A binder at this site has to cover exposed aromatic and aliphatic side chains while accommodating the charges and backbone polar groups around them. The target is a bacterial response regulatory domain-containing protein, and the binder is a 63-residue helical minibinder.

Target sequence: MKILLVDDEKELVSTLAERLSLRDIEADWVTSGEEAIQNTESKTYDIAVLDVKMPKIGGIELKKKLEEKNPGLKYIFITGHGSEDDFKAASNEKGAEYYLVKPVNIDDLVIKMKEICLKKEQV

Starting binder: SREEEERRLEAEERAAQEALNYYYRAMVEARRRGDPEGAQRAMEMALEMFRRRERAVERLEAL

Predicted starting complex, target first:
């Protein structure tokens, strides 16, 4: 499986990618919605993990843009601590598979990613 | 003791996170099968689990 991680916090997203690599999961990471759009134009991904709050293009708006040109791409939202409004906004967005709250447990994330890929095979 | 309360709150946080994952997924599945009332109920349960998790974290930080 190929993963795209999108989060404006560079240390968080690069560390997450490194931890996924230790579990043999290939993940690219970017720190903006603009970079994410650019990456999906040149590469095919199975799952995009999107931070909900980012400058300029937030995760919900980014998902809408990505799904227009990336059929079959699946989405996981992540959010920061304490934001009910972000949770509600993300919950109203159709098509995301999971919503996770930071800090993200890496083993739980891997399980969720594998579940998404298994469902794609069983359809 | 403080250590016992800490372990209890950590377990509460984990249980709330697992329930949140369950209800969020139930909401997604209900939308896929065209069940908006089921999706709304699942979303409301997911929100309650989100709040429960946040309360557990707040109490842990207060220890």

Every structure and outcome here is a prediction, with no measured affinity behind it. Mutations are always in the binder, and residues numbered above 63 always belong to the target.

## Mutant 1

With Y to F at position 24 and V to R at position 28, the mutant underperforms the start in silico. On helix 1, Y24 lies against target F87, S91, E97, Y98 and Y99, while V28 only grazes A96 and E97. The mutant has no reliable modelled placement, so contacts cannot separate the missing hydroxyl from the added bulk and charge.

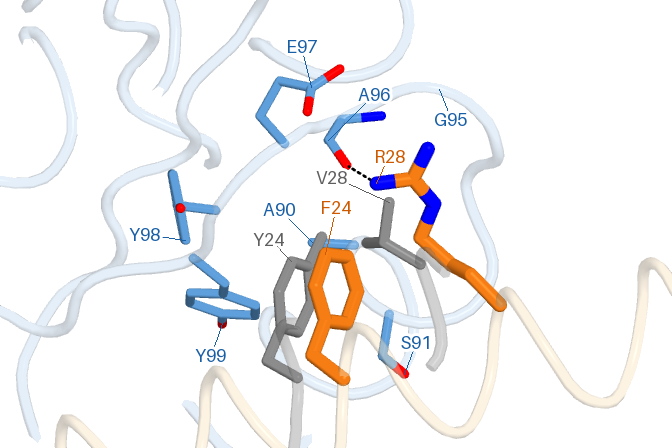
Y to F at position 24 and V to R at position 28 near target A96, E97 and Y99, with old side chains gray, new ones orange and target residues blue. Dashes in these pictures mark polar contacts in a single prediction; the text counts only contacts that most of the models share.

## Mutant 2

N to E at position 21 and F to L at position 50 are expected to give a far stronger binder. N21 rests on target K112, whereas E21 meets L100 and hydrogen-bonds to the V101 backbone. On helix 2, the smaller L50 keeps target E84 and F87, trading S83 and V101 for G82. Binder Y24 also gains backbone hydrogen bonds to A90 and A96. Either mutation could drive the gain, and both enter the working design.

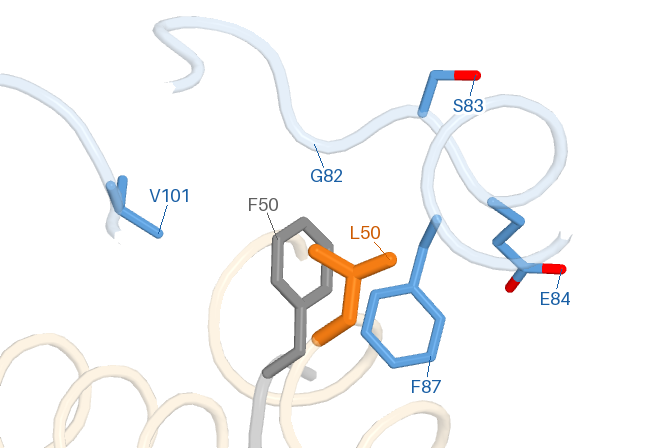
F to L at position 50, beside target G82, E84 and F87.

## Mutant 3

Y to E at position 24, paired with E to N at position 54, underperforms the working design in silico. E24 bonds to the target's Y99 backbone but gives up F87 and the bonds to A90 and A96, and the binder shifts. N54 touches G82 as E54 does, so the lost ring is the likelier cause.

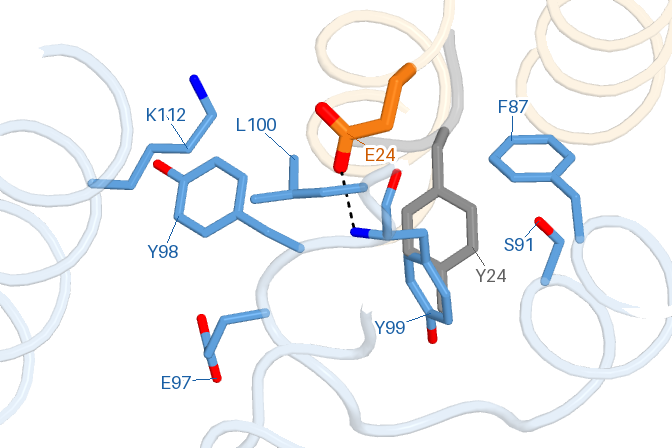
Y to E at position 24, near target F87, Y98 and Y99.

## Mutant 4

A much weaker binder is expected from R to D at position 32 with L to M at position 50. A salt bridge to target E97 gives way to two neighbouring negative charges. M50 keeps leucine's partners and adds S83, but binder M43 leaves F87. Uncompensated repulsion or disturbed packing could be responsible.

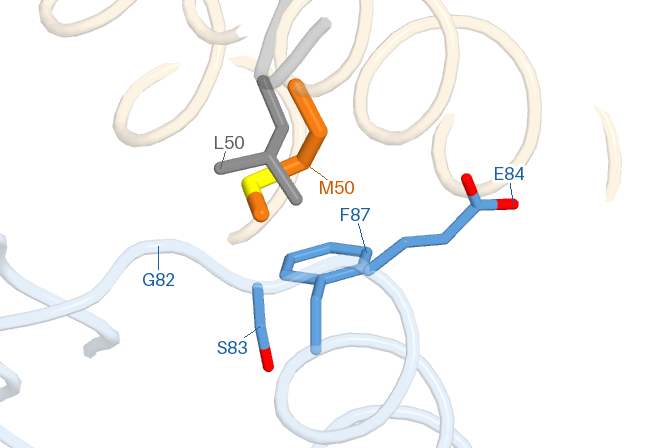
L to M at position 50, beside target S83, E84 and F87.

## Mutant 5

Combining Q to K at position 17 with E to F at position 54 underperforms by a wide margin in silico. Q17 touches target V101 and E54 touches G82, but neither replacement holds a steady contact. The binder shifts, and its L20 leaves F87. This pair alone cannot show which mutation is at fault.

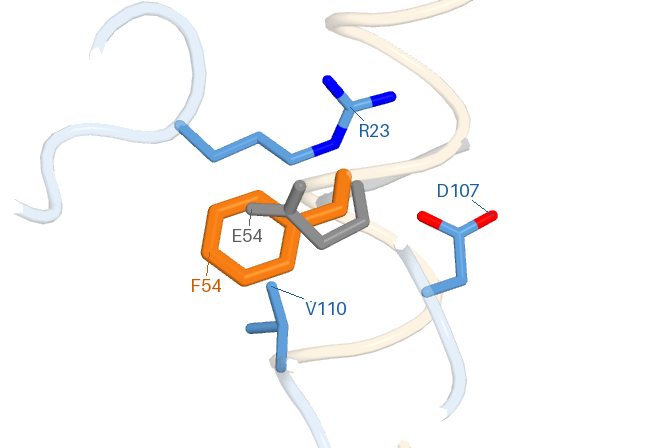
E to F at position 54, with the old binder overlaid on the new pose and target R23, D107 and V110 drawn.

## Mutant 6

R to F at position 25 is expected to make a weaker binder. Arginine grips target E97 through both a salt bridge and a backbone hydrogen bond, while leaning on Y98. Phenylalanine keeps only Y98, suggesting that the polar contacts outweigh any repulsion between R25 and target K119.

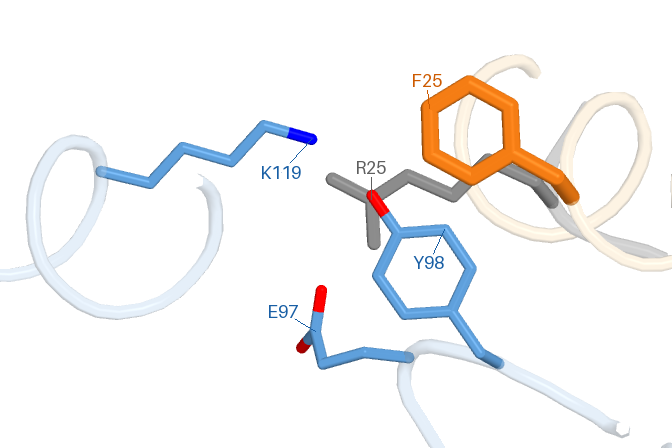
R to F at position 25, with target E97, Y98 and K119.

## Mutant 7

L to I at position 50 performs about level with the working design in silico. Isoleucine loses target G82 but still covers E84 and F87, which seems sufficient. The bonds from binder Y24 to A90 and R31 to E93 disappear at little apparent cost. Leucine stays.

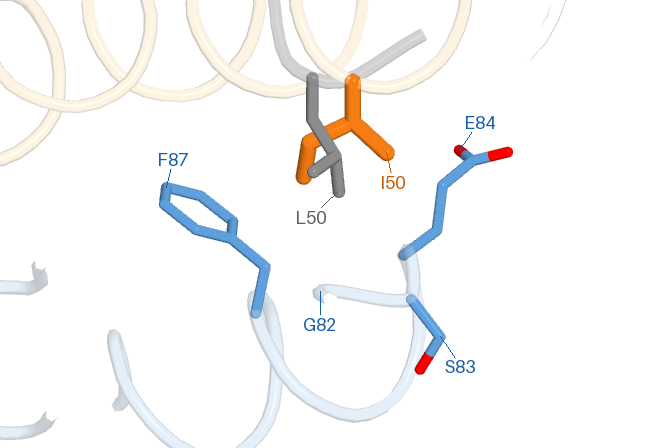
L to I at position 50, beside target G82, E84 and F87.

## Mutant 8

The mutant carrying E to R at position 21 and E to V at position 29 greatly underperforms in silico. R21 finds a salt bridge with target D108, but sits near the positive K112 and loses the V101 backbone bond. V29 cannot replace glutamate's salt bridge to K119. Both losses plausibly contribute.

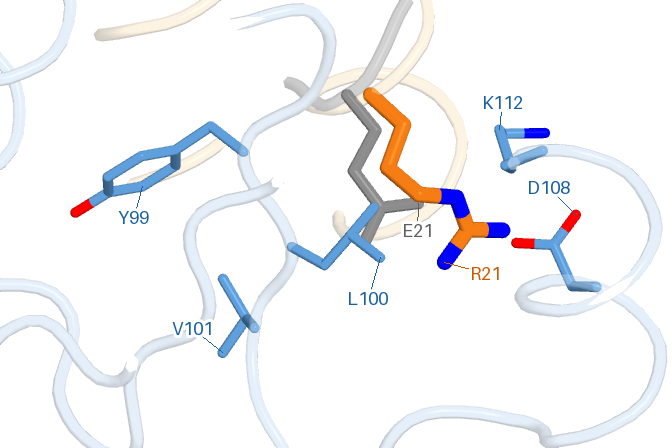
E to R at position 21, near target V101, D108 and K112.

## Mutant 9

Y to L at position 24 plus E to Y at position 54 is expected to yield a far weaker binder. L24 retains target F87 and Y99 but loses Y98 and has no hydroxyl for backbone bonding. Y54 bonds to the backbone of the G80–G82 loop, yet the binder shifts and its E21 loses L100 and V101. The new loop contacts apparently cannot repay the losses along helix 1.

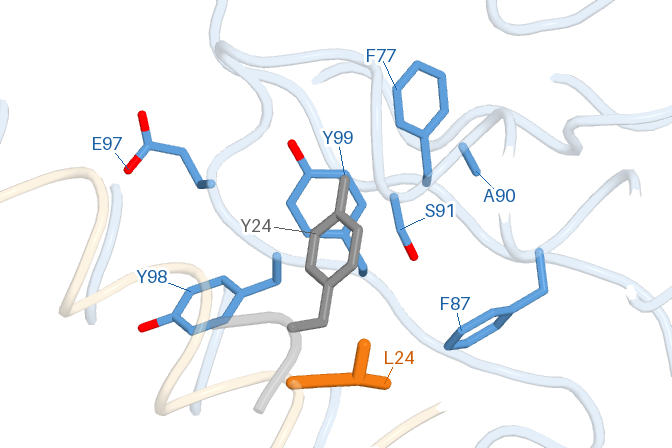
Y to L at position 24, among target F87, Y98 and Y99.

## Mutant 10

On its own, E to A at position 29 underperforms in silico. The salt bridge to target K119 disappears, and the short, neutral alanine finds no lasting partner. Pairing an acid with this lysine therefore seems useful.

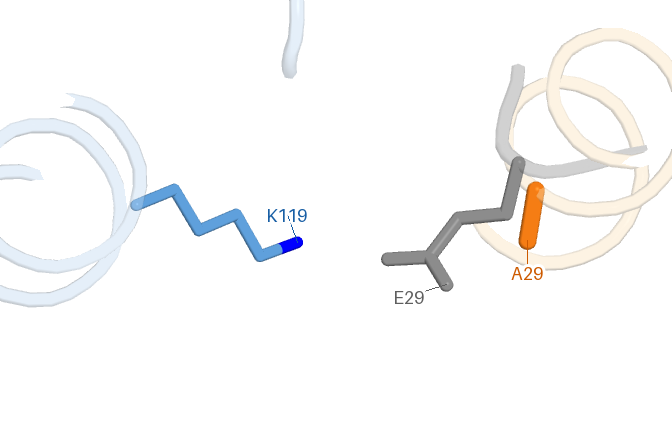
E to A at position 29, with target K119.

## Mutant 11

V to W at position 28 and R to K at position 31 together underperform heavily in silico. Where valine skims the target, tryptophan spreads over S91, E93, K94, A96 and E97. K31 keeps the backbone bond to S91 but not to E93. Meanwhile binder E21 loses L100 and V101, and Y24 loses Y98, so the added coverage may come at the expense of more useful contacts.

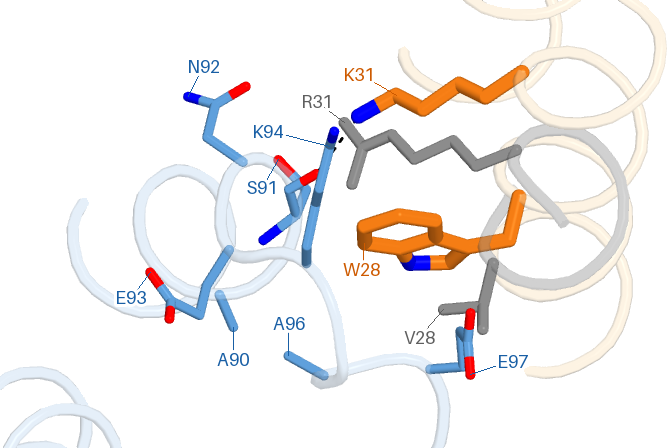
V to W at position 28 and R to K at position 31, near target S91, E93 and A96.

## Mutant 12

With E to M at position 21 and L to Y at position 47, a far weaker binder is expected. It docks differently: position 21 leaves target L100 and V101 for E84, F87 and K88, while position 47 leaves E84 and F87 for Y98, K112 and the Y99 backbone. The rearrangement obscures each mutation's own effect.

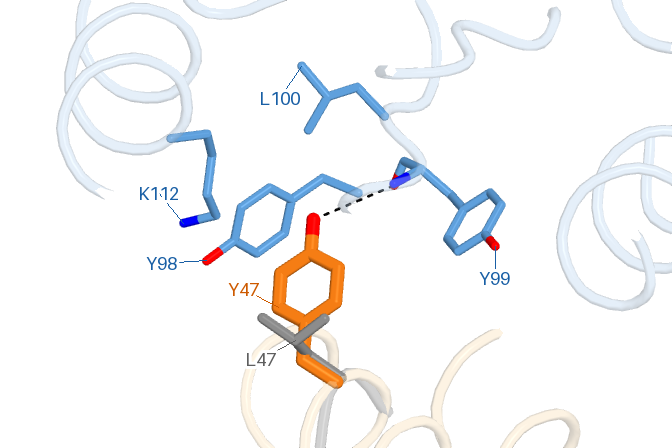
L to Y at position 47 near target Y98, Y99 and K112, with the old binder overlaid on the new pose.

## Mutant 13

Q to K at position 17 outperforms the working design in silico and is carried forward. Lysine keeps glutamine's contact with target V101 and adds hydrogen bonds to the V101 and P103 backbone, probably because its long chain brings an amine to exposed carbonyls. This points to F54, or the combination, as the problem in mutant 5.

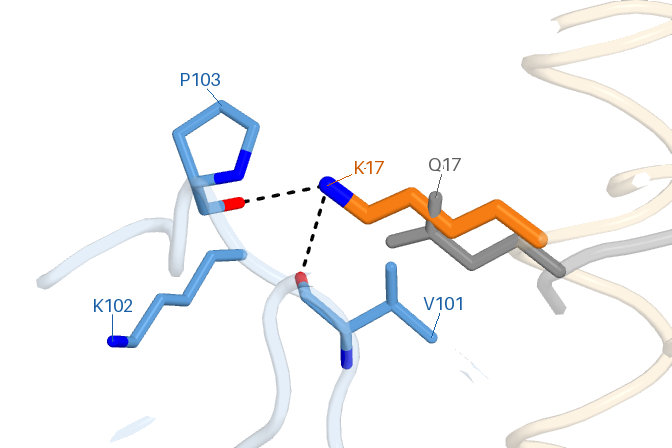
Q to K at position 17, beside target V101, K102 and P103.

## Mutant 14

R to E at position 32 with E to N at position 54 is expected to produce a stronger binder, and both join the working design. Position 32 switches its salt bridge from target E97 to K119, accepting a like charge near E97. D32 in mutant 4 makes no such bridge, so glutamate's extra reach may matter. N54 preserves the contact and backbone bond with G82 without a charge. Neither mutation can take sole credit.

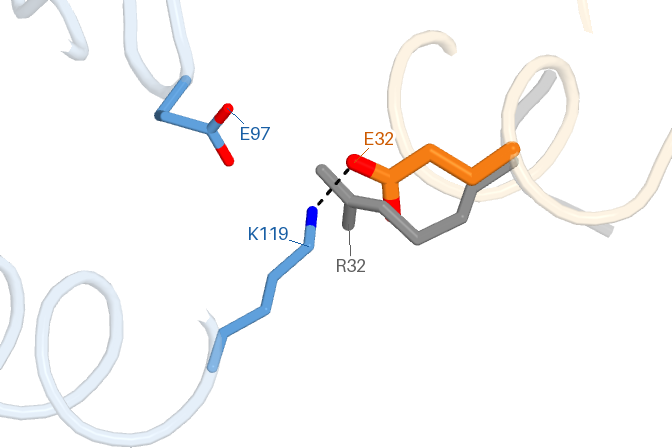
R to E at position 32, with target E97 and K119.

## Mutant 15

E to W at position 21 underperforms in silico. The indole lies against target Y98, L100 and K112, but the V101 backbone bond goes, as does the bond from binder Y24 to A96. Broader packing seems a poor substitute for these hydrogen bonds.

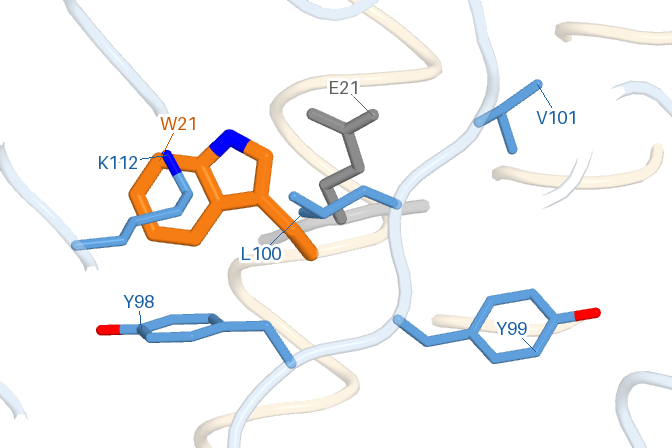
E to W at position 21, near target Y98, L100, V101 and K112.

## Mutant 16

A weaker binder is expected from E to I at position 21 with R to Y at position 25. I21 touches target Y98, L100 and K112, but its side chain cannot hydrogen-bond to V101. Y25 keeps Y98 and forfeits both links to E97. As in mutants 6 and 15, lost polar contacts are the likely cost.

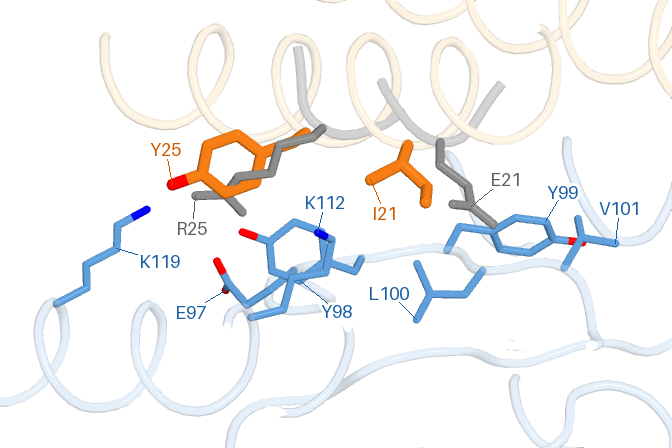
E to I at position 21 and R to Y at position 25, near target E97, Y98 and L100.

## Mutant 17

N to F at position 54 alongside A to V at position 56 underperforms sharply in silico. F54 touches target G82 and S83 without asparagine's backbone bond. The binder shifts, drawing its M43 off F87 and L47 off E84. Position 56 has no stable target contact in either form, so suspicion falls on F54, though an indirect effect of valine remains possible.

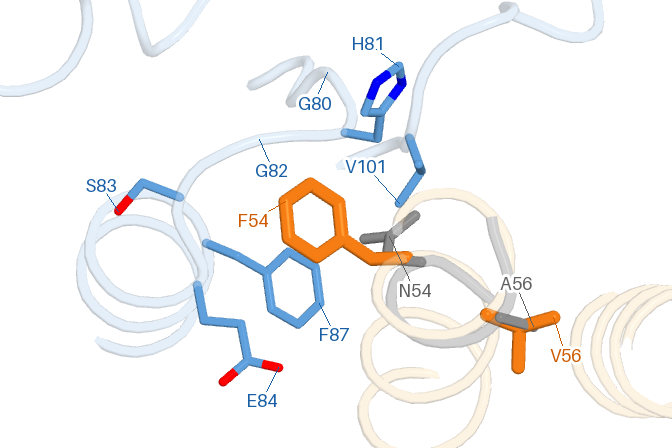
N to F at position 54 and A to V at position 56, with target G82 and S83 drawn and the old binder overlaid on the new pose.

## Mutant 18

L to H at position 50 is expected to give a weaker binder. Histidine still meets target E84 and F87 and bonds to the G82 backbone, but binder N54 loses G82 and M43 loses F87. The polar ring may compete with N54 for the loop while suiting F87 less well.

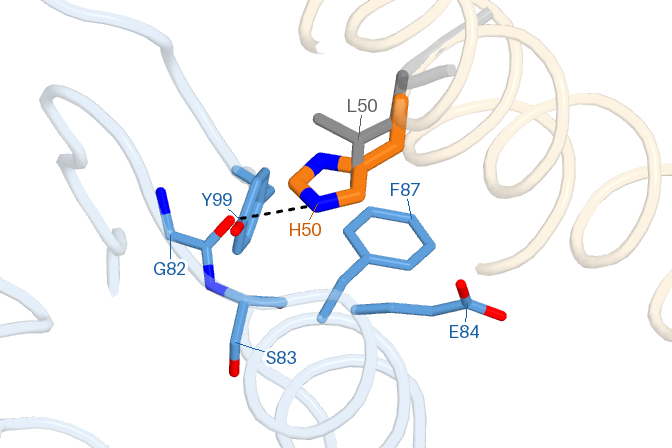
L to H at position 50, beside target G82, E84 and F87.

## The final design and what the target wants

Mutant 14 is the best overall and is expected to be a far stronger binder than the start. It carries Q to K at position 17, N to E at 21, R to E at 32, F to L at 50 and E to N at 54.

Final binder: SREEEERRLEAEERAAKEALEYYYRAMVEARERGDPEGAQRAMEMALEMLRRRNRAVERLEAL

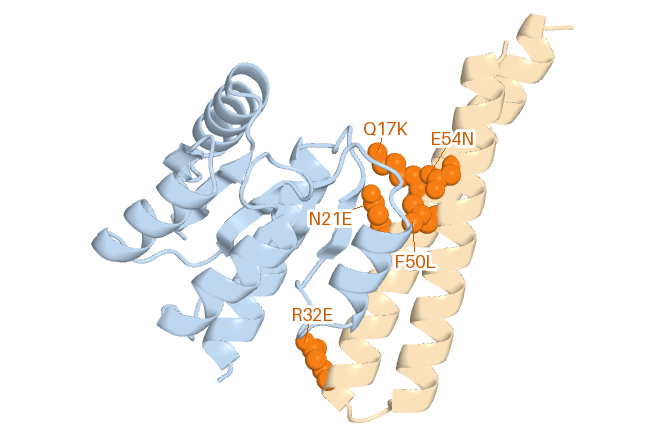
The whole final complex, with the target pale blue, the binder pale orange and side chains that differ from the start as orange spheres.

The predictions favor a largely nonpolar cover over target F87, built from binder L20, Y24, M43, A46, L47 and L50. Position 50 suits a branched aliphatic, either leucine or isoleucine. Position 24 appears to suit tyrosine, whose ring meets the target's aromatics while its hydroxyl can reach backbone, although its replacements all come with a second mutation.

Around that core, they favor polar side chains that bond to target backbone: K17 to V101 and P103, E21 to V101, R31 to S91, and N54 to G82. Binder R25 pairs with E97, and K119 takes an acid, E29 in earlier designs and E32 in the final one.

The predictions disfavor hydrophobic replacements at 21 and 25, histidine at 50, and leaving target K119 without an acidic partner. Large aromatics at 28, 47 or 54 also look risky, on the evidence of paired mutations only. Added contact tends not to help in silico when it displaces the backbone bonds or moves the binder.